The target is an outer membrane protein beta-barrel domain-containing protein from Campylobacter pinnipediorum.

Target sequence: MDDSKTSGRSILGGLGLGFAFMTSNSTFMGLDFRTDYQYGFSTNTSETYISQLKGFRFGSNLYFGANLGESFAIGVVGLYNKAMITGTSEDKNGKIKEKVRYNEYGVSVPLSFRVNNSLKLQFIGGYSTIQGKDI

Starting minibinder sequence: MKIYIFIYIYRFSVSVDVDVDDKDDRKDALRKFLRDSNLSADAALQTQREQRFALFFDDDKDLLLFIASSGKGARFFLYEID

The two are predicted to dock like this:
Amino acid sequence: MDDSKTSGRSILGGLGLGFAFMTSNSTFMGLDFRTDYQYGFSTNTSETYISQLKGFRFGSNLYFGANLGESFAIGVVGLYNKAMITGTSEDKNGKIKEKVRYNEYGVSVPLSFRVNNSLKLQFIGGYSTIQGKDI
Amino acid sequence: MKIYIFIYIYRFSVSVDVDVDDKDDRKDALRKFLRDSNLSADAALQTQREQRFALFFDDDKDLLLFIASSGKGARFFLYEID
């Protein structure tokens, strides 16, 4: 079969610092910054090569939100991420290496509904775009 | 106006499946893995923060829940500035 699938896993660890401001009894805004390190690996399903990735990521979120009554909350979140990643791929014939930078911009809208004291529903919709540099 | 500082630490594991065409050379396959891994990590992290952010608004109980729920791959600490 000519179709193959690369399956992989990555682990990221990091920290963030942010600020939140209650602009009224029912509205707020916030801002955070974060940094993390990502390490990942993958194998092809036929085991013909192994890939690894390592990198640092930096990001920031801007938050706006409002409660509408006691049962309903809505927010808007803008995001920016930058990643500086090195990847390698190795098989029996050799090893290749790629360094890339990604920029990601996005927006999302979280919604929260309190149905009763035991049930709250959340929905999050959003869109983001990612752009590579120095490929 | 109330002002809060929050600090969080996190560790996530994400899985990535990448369709590699037999037309893709190894360079393109590697680039797909890098791109998809970054997107998956960003999506997982964003969902966690946005869920906790919605809880931040409910009332004082949800503020305490925000702090107490830090054991699921991320830990958040929230401090009110007097």
């Amino acid at each position: 079969m000519d179709d193959s699938k690369t399956s992989g896993r990555s682990i990221l660890g990091g920290l963030g610092l942010g600020f939140a401001f209650m602009t009224s009894n029912s509205t707020f805004m916030g801002l955070d910054f974060r940094t993390d390190y990502q390490y990942g690996f993958s194998t092809n399903t036929s085991e013909t090569y192994i890939s690894q990735l390592k990198g640092f990521r930096f990001g920031s979120n801007l938050y706006f939100g409002a409660n509408l009554g006691e049962s309903f909350a809505i927010g808007v979140v803008g995001l920016y991420n930058k990643a500086m990643i090195t990847g390698t791929s190795e098989d029996k014939n050799g090893k290749i290496k790629e360094k890339v930078r990604y920029n990601e911009y996005g927006v999302s809208v979280p919604l929260s509904f309190r149905v009763n004291n035991s049930l709250k529903l959340q929905f999050i919709g959003g869109y983001s775009t990612i752009q590579g540099k120095d490929i | 106006m109330k002002i809060y500082i929050f600090i969080y630490i996190y560790r996530f594991s994400v899985s990535v499946d990448v369709d590699v065409d037999d037309k893709d050379d190894r360079k393109d396959a590697l680039r797909k893995f890098l791109r998809d891994s970054n997107l998956s990590a960003d999506a997982a992290l964003q969902t966690q923060r946005e869920q906790r952010f919605a809880l931040f608004f409910d009332d004082d109980k949800d503020l305490l829940l925000f702090i107490a729920s830090s054991g699921k791959g991320a830990r958040f600490f929230l401090y009110e500035i007097d």

All structures and effects described here are a structural model's predictions and have not been verified by experiment.

The first variant puts asparagine in place of the binder's Val14, which pairs with target Ser10 from the first strand, and histidine in place of Phe33, which rests on target Phe41, Ser42, Ser51 and Leu53 from the first helix. Predicted affinity decreases. Asn14 pairs with Gly8 instead, and His33 hydrogen-bonds to Ser42 but leaves Phe41 and Ser51. Either altered pairing or reduced packing could be responsible.

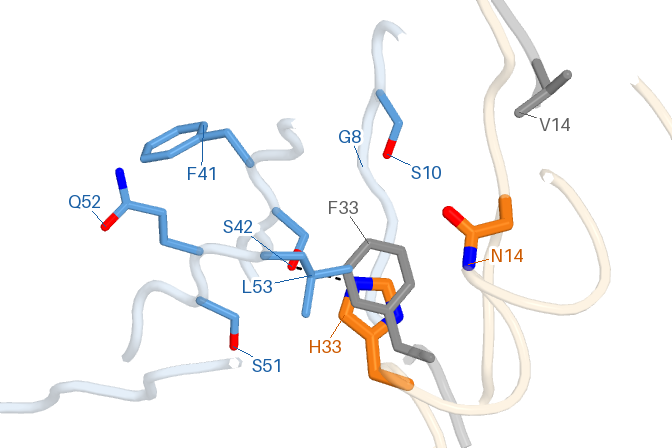
Histidine in place of Phe33 and asparagine in place of Val14 near target Gly8, Ser10 and Ser42, with old side chains gray, new ones orange and target residues blue. Here and below, any dashes link polar atoms that lie close in one sampled model; the text goes by what most predictions agree on, which may be fewer bonds.

Leucine in place of Phe33 comes with histidine in place of Arg49, a helix residue touching target Asn61 near the like-charged Arg34. Computed binding holds about level. Leu33 meets target Thr6 and Ser42, while His49 hydrogen-bonds to Arg34. Relief of repulsion may offset the lost aromatic packing.

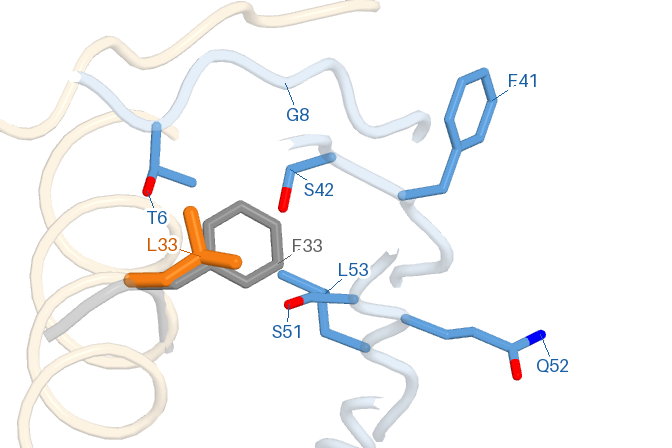
Leucine in place of Phe33, with target Thr6, Phe41, Ser42 and Leu53.

Tyrosine goes in place of both Leu45, which touches target Arg34, and Phe53, which lies against target Phe28 and Tyr63, all along the binder's helix. Predicted affinity decreases sharply. The binder shifts, and although Tyr45 still meets Arg34, Tyr53 only grazes the target. Its hydroxyl may fit poorly in a largely nonpolar site.

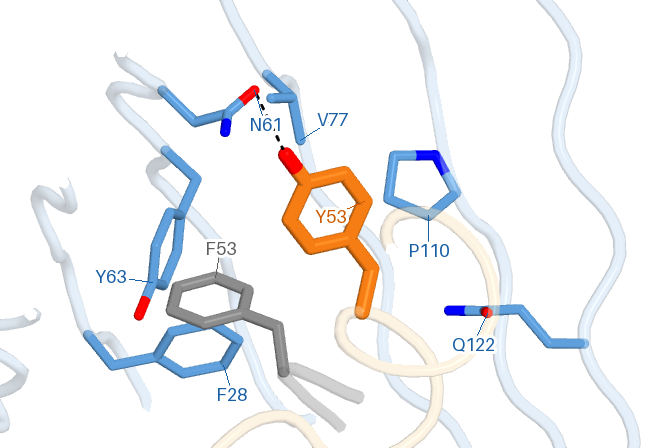
Tyrosine in place of Phe53, with target Phe28, Tyr63 and Gln122.

Another helix variant has alanine in place of Leu30, which covers target Gly87 to Ser89, Ile96 and Glu98, and glutamate in place of Arg31, which forms a salt bridge with Glu98. Computed binding goes down. The binder moves, with both new residues largely out of contact. Lost bulk and an acid near Glu98 are both plausible causes.

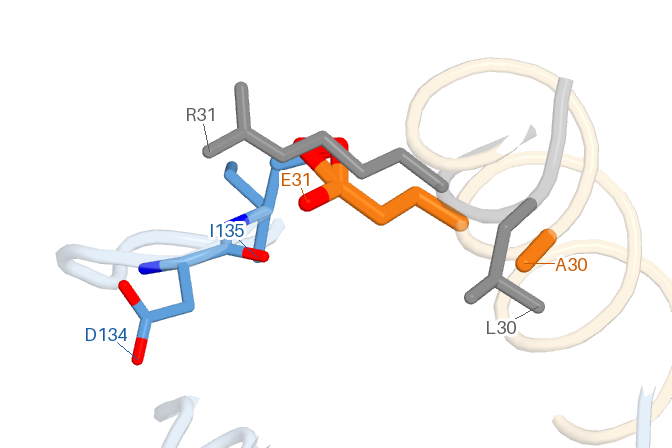
Alanine in place of Leu30 and glutamate in place of Arg31, with target Asp134 and Ile135.

Tryptophan in place of helix residue Phe57, which touches target Phe28 and Gly65 to Asn67, accompanies lysine in place of loop residue Asp58, the partner of target Arg114 and Lys120. Predicted affinity is essentially unchanged. Lys58 forfeits those salt bridges, but Trp57 hydrogen-bonds to Asn67 and spreads across target Ala73, Ser112 and Arg114, perhaps compensating.

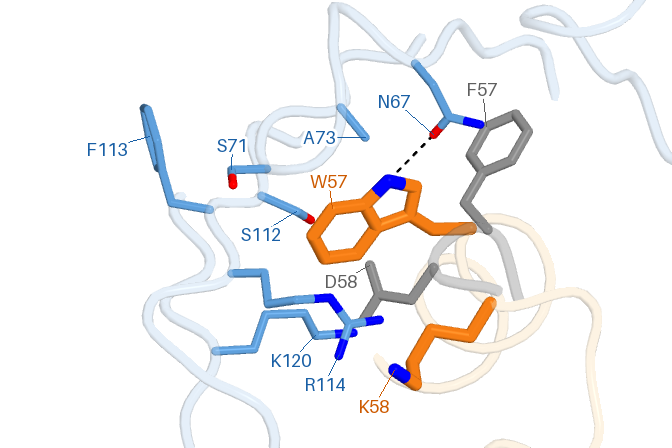
Tryptophan in place of Phe57 and lysine in place of Asp58, with target Asn67, Arg114 and Lys120.

The same helix next receives phenylalanine in place of Leu30, over target Gly87 and Ile96, and leucine in place of Phe57, beside target Phe28. Computed binding goes down. Phe30 adds target Ser51, which the binder's Phe33 loses along with target Phe41, suggesting crowding. The smaller Leu57 meets target Met22 and Phe28 but gives up Gly65 and Ala66.

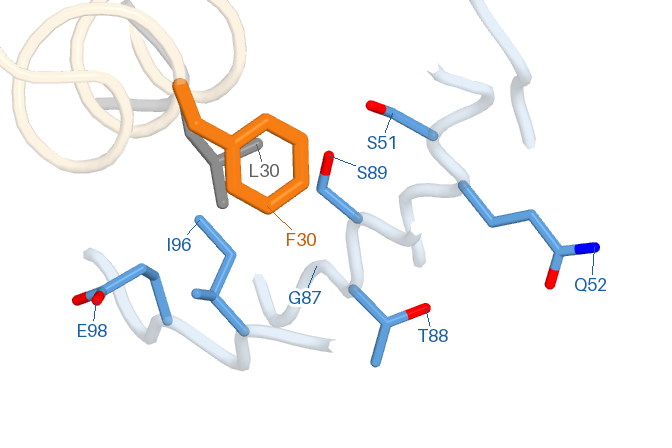
Phenylalanine in place of Leu30, with target Ser51, Gly87, Ile96 and Glu98.

Alanine in place of Leu34, histidine in place of Ser37 and alanine in place of Gln46 form the next helix variant. Leu34 sits on target Leu53, Ile85 and Gly87, Ser37 has a backbone hydrogen bond to target Gln38, and Gln46 has no stable partner. Predicted affinity decreases greatly, and the model cannot place the binder reliably. Removing leucine's hydrophobic anchor is a plausible cause, though untested alone.

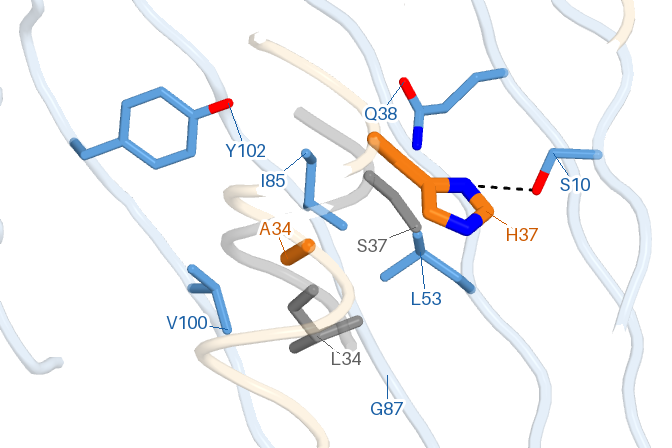
Alanine in place of Leu34 and histidine in place of Ser37, with target Gln38, Leu53 and Ile85.

Isoleucine in place of Ser13, which skims target Arg9 to Ile11 from the strand, joins asparagine in place of Asp42 and arginine in place of the unengaged Gln46 on the helix. Asp42 pairs with target Arg57 but lies near the like-charged Glu104. Predicted affinity increases, and this variant becomes the baseline. Asn42 hydrogen-bonds to both residues, Arg46 forms a salt bridge with Glu104 and touches target Leu79, and Ile13 makes little contact. Better charge matching around Glu104 is the likely reason.

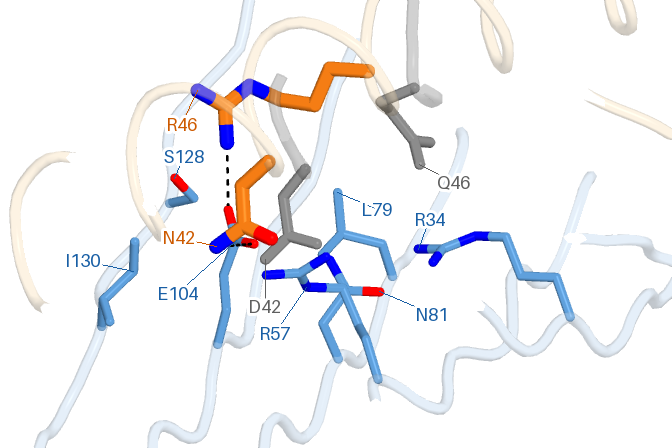
Asparagine in place of Asp42 and arginine in place of Gln46, with target Arg57, Leu79 and Glu104.

On this baseline, tyrosine goes in place of Val14, opposite target Ser10, and lysine in place of helix residue Arg26, which engages target Asp91, Gly94 and Ile96. Computed binding barely moves. Lys26 preserves those contacts, including the Asp91 salt bridge, so either base seems adequate. Tyr14 adds a hydrogen bond to target Gln38 without evident benefit.

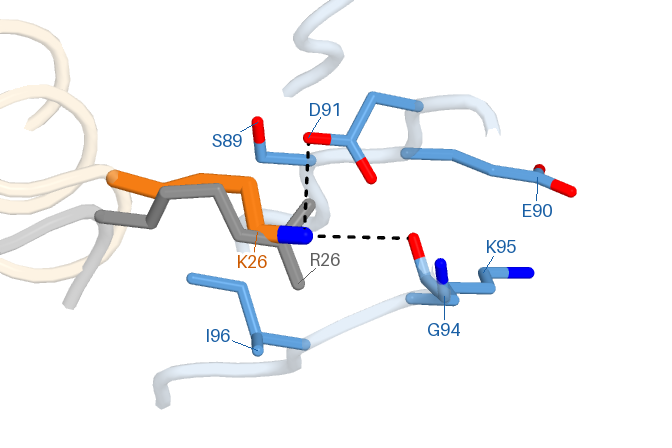
Lysine in place of Arg26, with target Asp91, Gly94 and Ile96.

Glutamate in place of Ser37, beside target Gln38, is combined on the helix with leucine in place of Ala41, which touches target Leu12. Predicted affinity decreases. Glu37 hydrogen-bonds to target Ser10 and Leu41 reaches Gln38, but the binder's Val14 and Val16 lose packing. The larger side chains may crowd the neighboring strand.

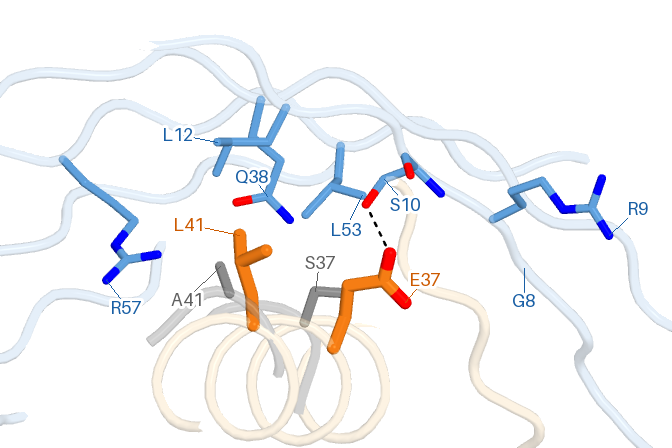
Glutamate in place of Ser37 and leucine in place of Ala41, with target Ser10, Leu12 and Gln38.

A strand variant has arginine in place of Lys2, which pairs with target Met22, and glutamine in place of Ile9, which brushes target Gly14 and Leu15. Computed binding stays much the same. Arg2 keeps the backbone pairing and Gln9 rests on Leu15, suggesting that these side chains matter little.

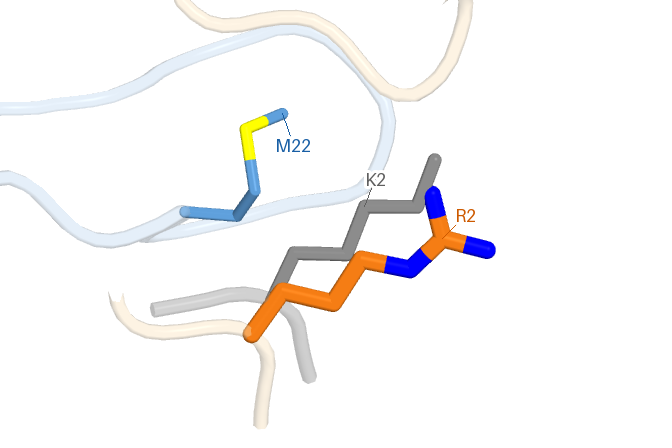
Arginine in place of Lys2, with target Met22.

Leucine goes in place of strand residues Val14, paired with target Ser10, and Asp19, loosely touching target Ser4 and Lys5. Proline goes in place of Leu34, over target Leu53, Ile85 and Gly87. Computed binding goes down steeply. Leu14 stays paired, Leu19 meets Lys5, and Pro34 still touches Leu53 and Ile85. Proline lacks a backbone hydrogen-bond donor and may distort the helix, though its effect is not isolated.

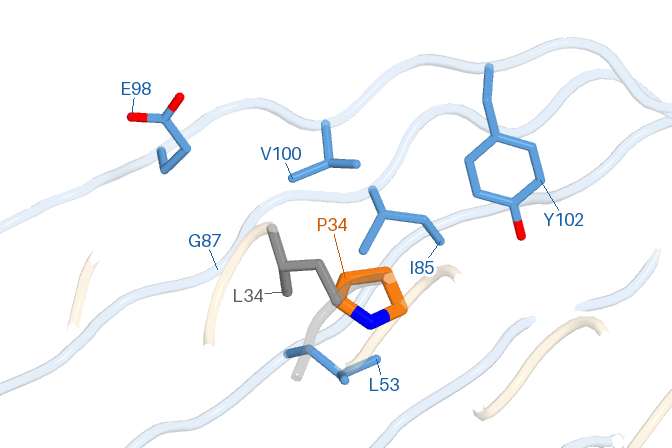
Proline in place of Leu34, with target Leu53, Ile85 and Gly87.

Isoleucine in place of Arg49, now against target Asn61, Tyr63 and Val77, accompanies tyrosine in place of Arg52, a helix residue bonded to target Asp32 and Tyr63. Predicted affinity remains similar. Ile49 meets target Arg34 and Tyr52 has no lasting contact, so the Asp32 salt bridge appears dispensable.

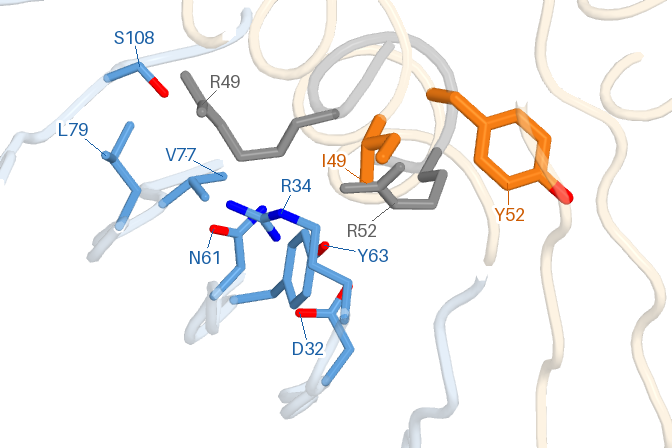
Isoleucine in place of Arg49 and tyrosine in place of Arg52, with target Asp32, Arg34 and Tyr63.

Tyrosine in place of Val20, a loop residue paired with target Ser4, comes with isoleucine in place of Arg52, the partner of target Asp32 and Tyr63. Computed binding goes up, and both changes enter the baseline. Tyr20 lies against target Ser4 and Thr6, and Ile52 against Tyr63. Added packing at either site could explain the gain.

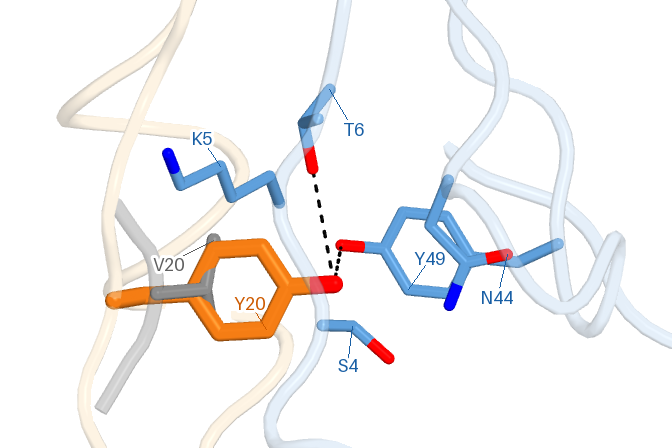
Tyrosine in place of Val20, with target Ser4, Lys5 and Thr6.

The helix then takes isoleucine in place of Ala29, which scarcely reaches target Tyr49, and alanine in place of Arg49, which touches target Asn61 and Leu79 near Arg34. Predicted affinity increases, giving a new baseline. Ile29 packs against the tyrosine, while Ala49 keeps Asn61 without repelling Arg34. Earlier variants that removed this arginine showed no gain, so the new packing or alanine's small size may matter more than charge.

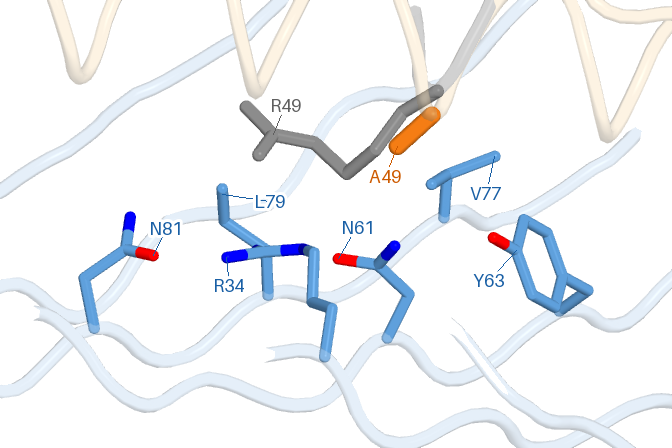
Alanine in place of Arg49, with target Arg34, Asn61 and Leu79.

Tyrosine in place of Val14, opposite target Ser10, returns with asparagine in place of Glu50, a helix residue contacting target Ser108 and Ile124. Computed binding is about unchanged. Tyr14 again reaches target Gln38, and Asn50 retains the Ser108 hydrogen bond and Ile124 contact, suggesting that the charge is unnecessary.

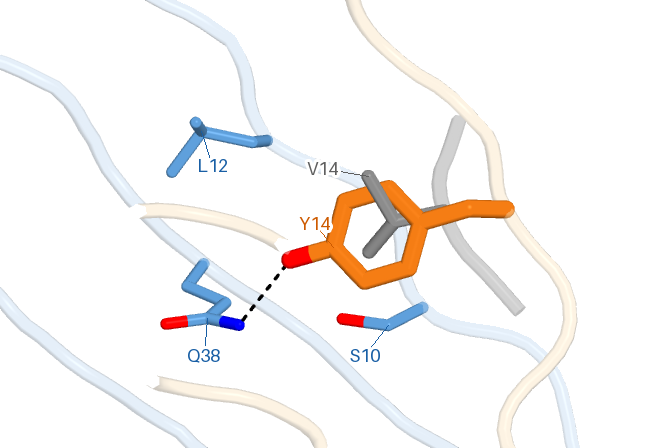
Tyrosine in place of Val14, with target Ser10, Leu12 and Gln38.

The best design is the last baseline, carrying Ile13, Tyr20, Ile29, Asn42, Arg46, Ala49 and Ile52. Its interface is modelled confidently, and its predicted affinity is far above that of the starting design.

Final sequence: MKIYIFIYIYRFIVSVDVDYDDKDDRKDILRKFLRDSNLSANAALRTQAEQIFALFFDDDKDLLLFIASSGKGARFFLYEID

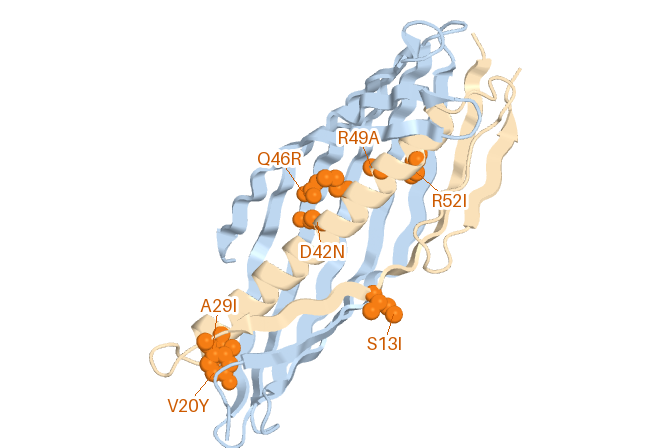
The final complex, with the target pale blue, the binder pale orange and the changed side chains as orange spheres.

Against this target, the predictions favor a binder strand that pairs backbone to backbone along target residues 4 to 22, with Tyr8 and Tyr10 hydrogen-bonding to target Asp32 and Asp36. The adjoining helix does best with leucines at 30 and 34, a hydrophobic residue at 33, phenylalanine at 53 and a large aromatic at 57. A base at 26 suits target Asp91, Arg31 complements target Glu98, and neutral Asn42 with positive Arg46 suits target Glu104. Added packing from Tyr20, Ile29 and Ile52, and a small residue at 49, also accompany predicted gains.

Because changes were tested in groups, individual effects remain inferences. The predictions disfavor shrinking or enlarging Leu30, putting alanine or proline at 34, adding bulk at 37 and 41, placing an acid at 31, and putting tyrosines at 45 and 53.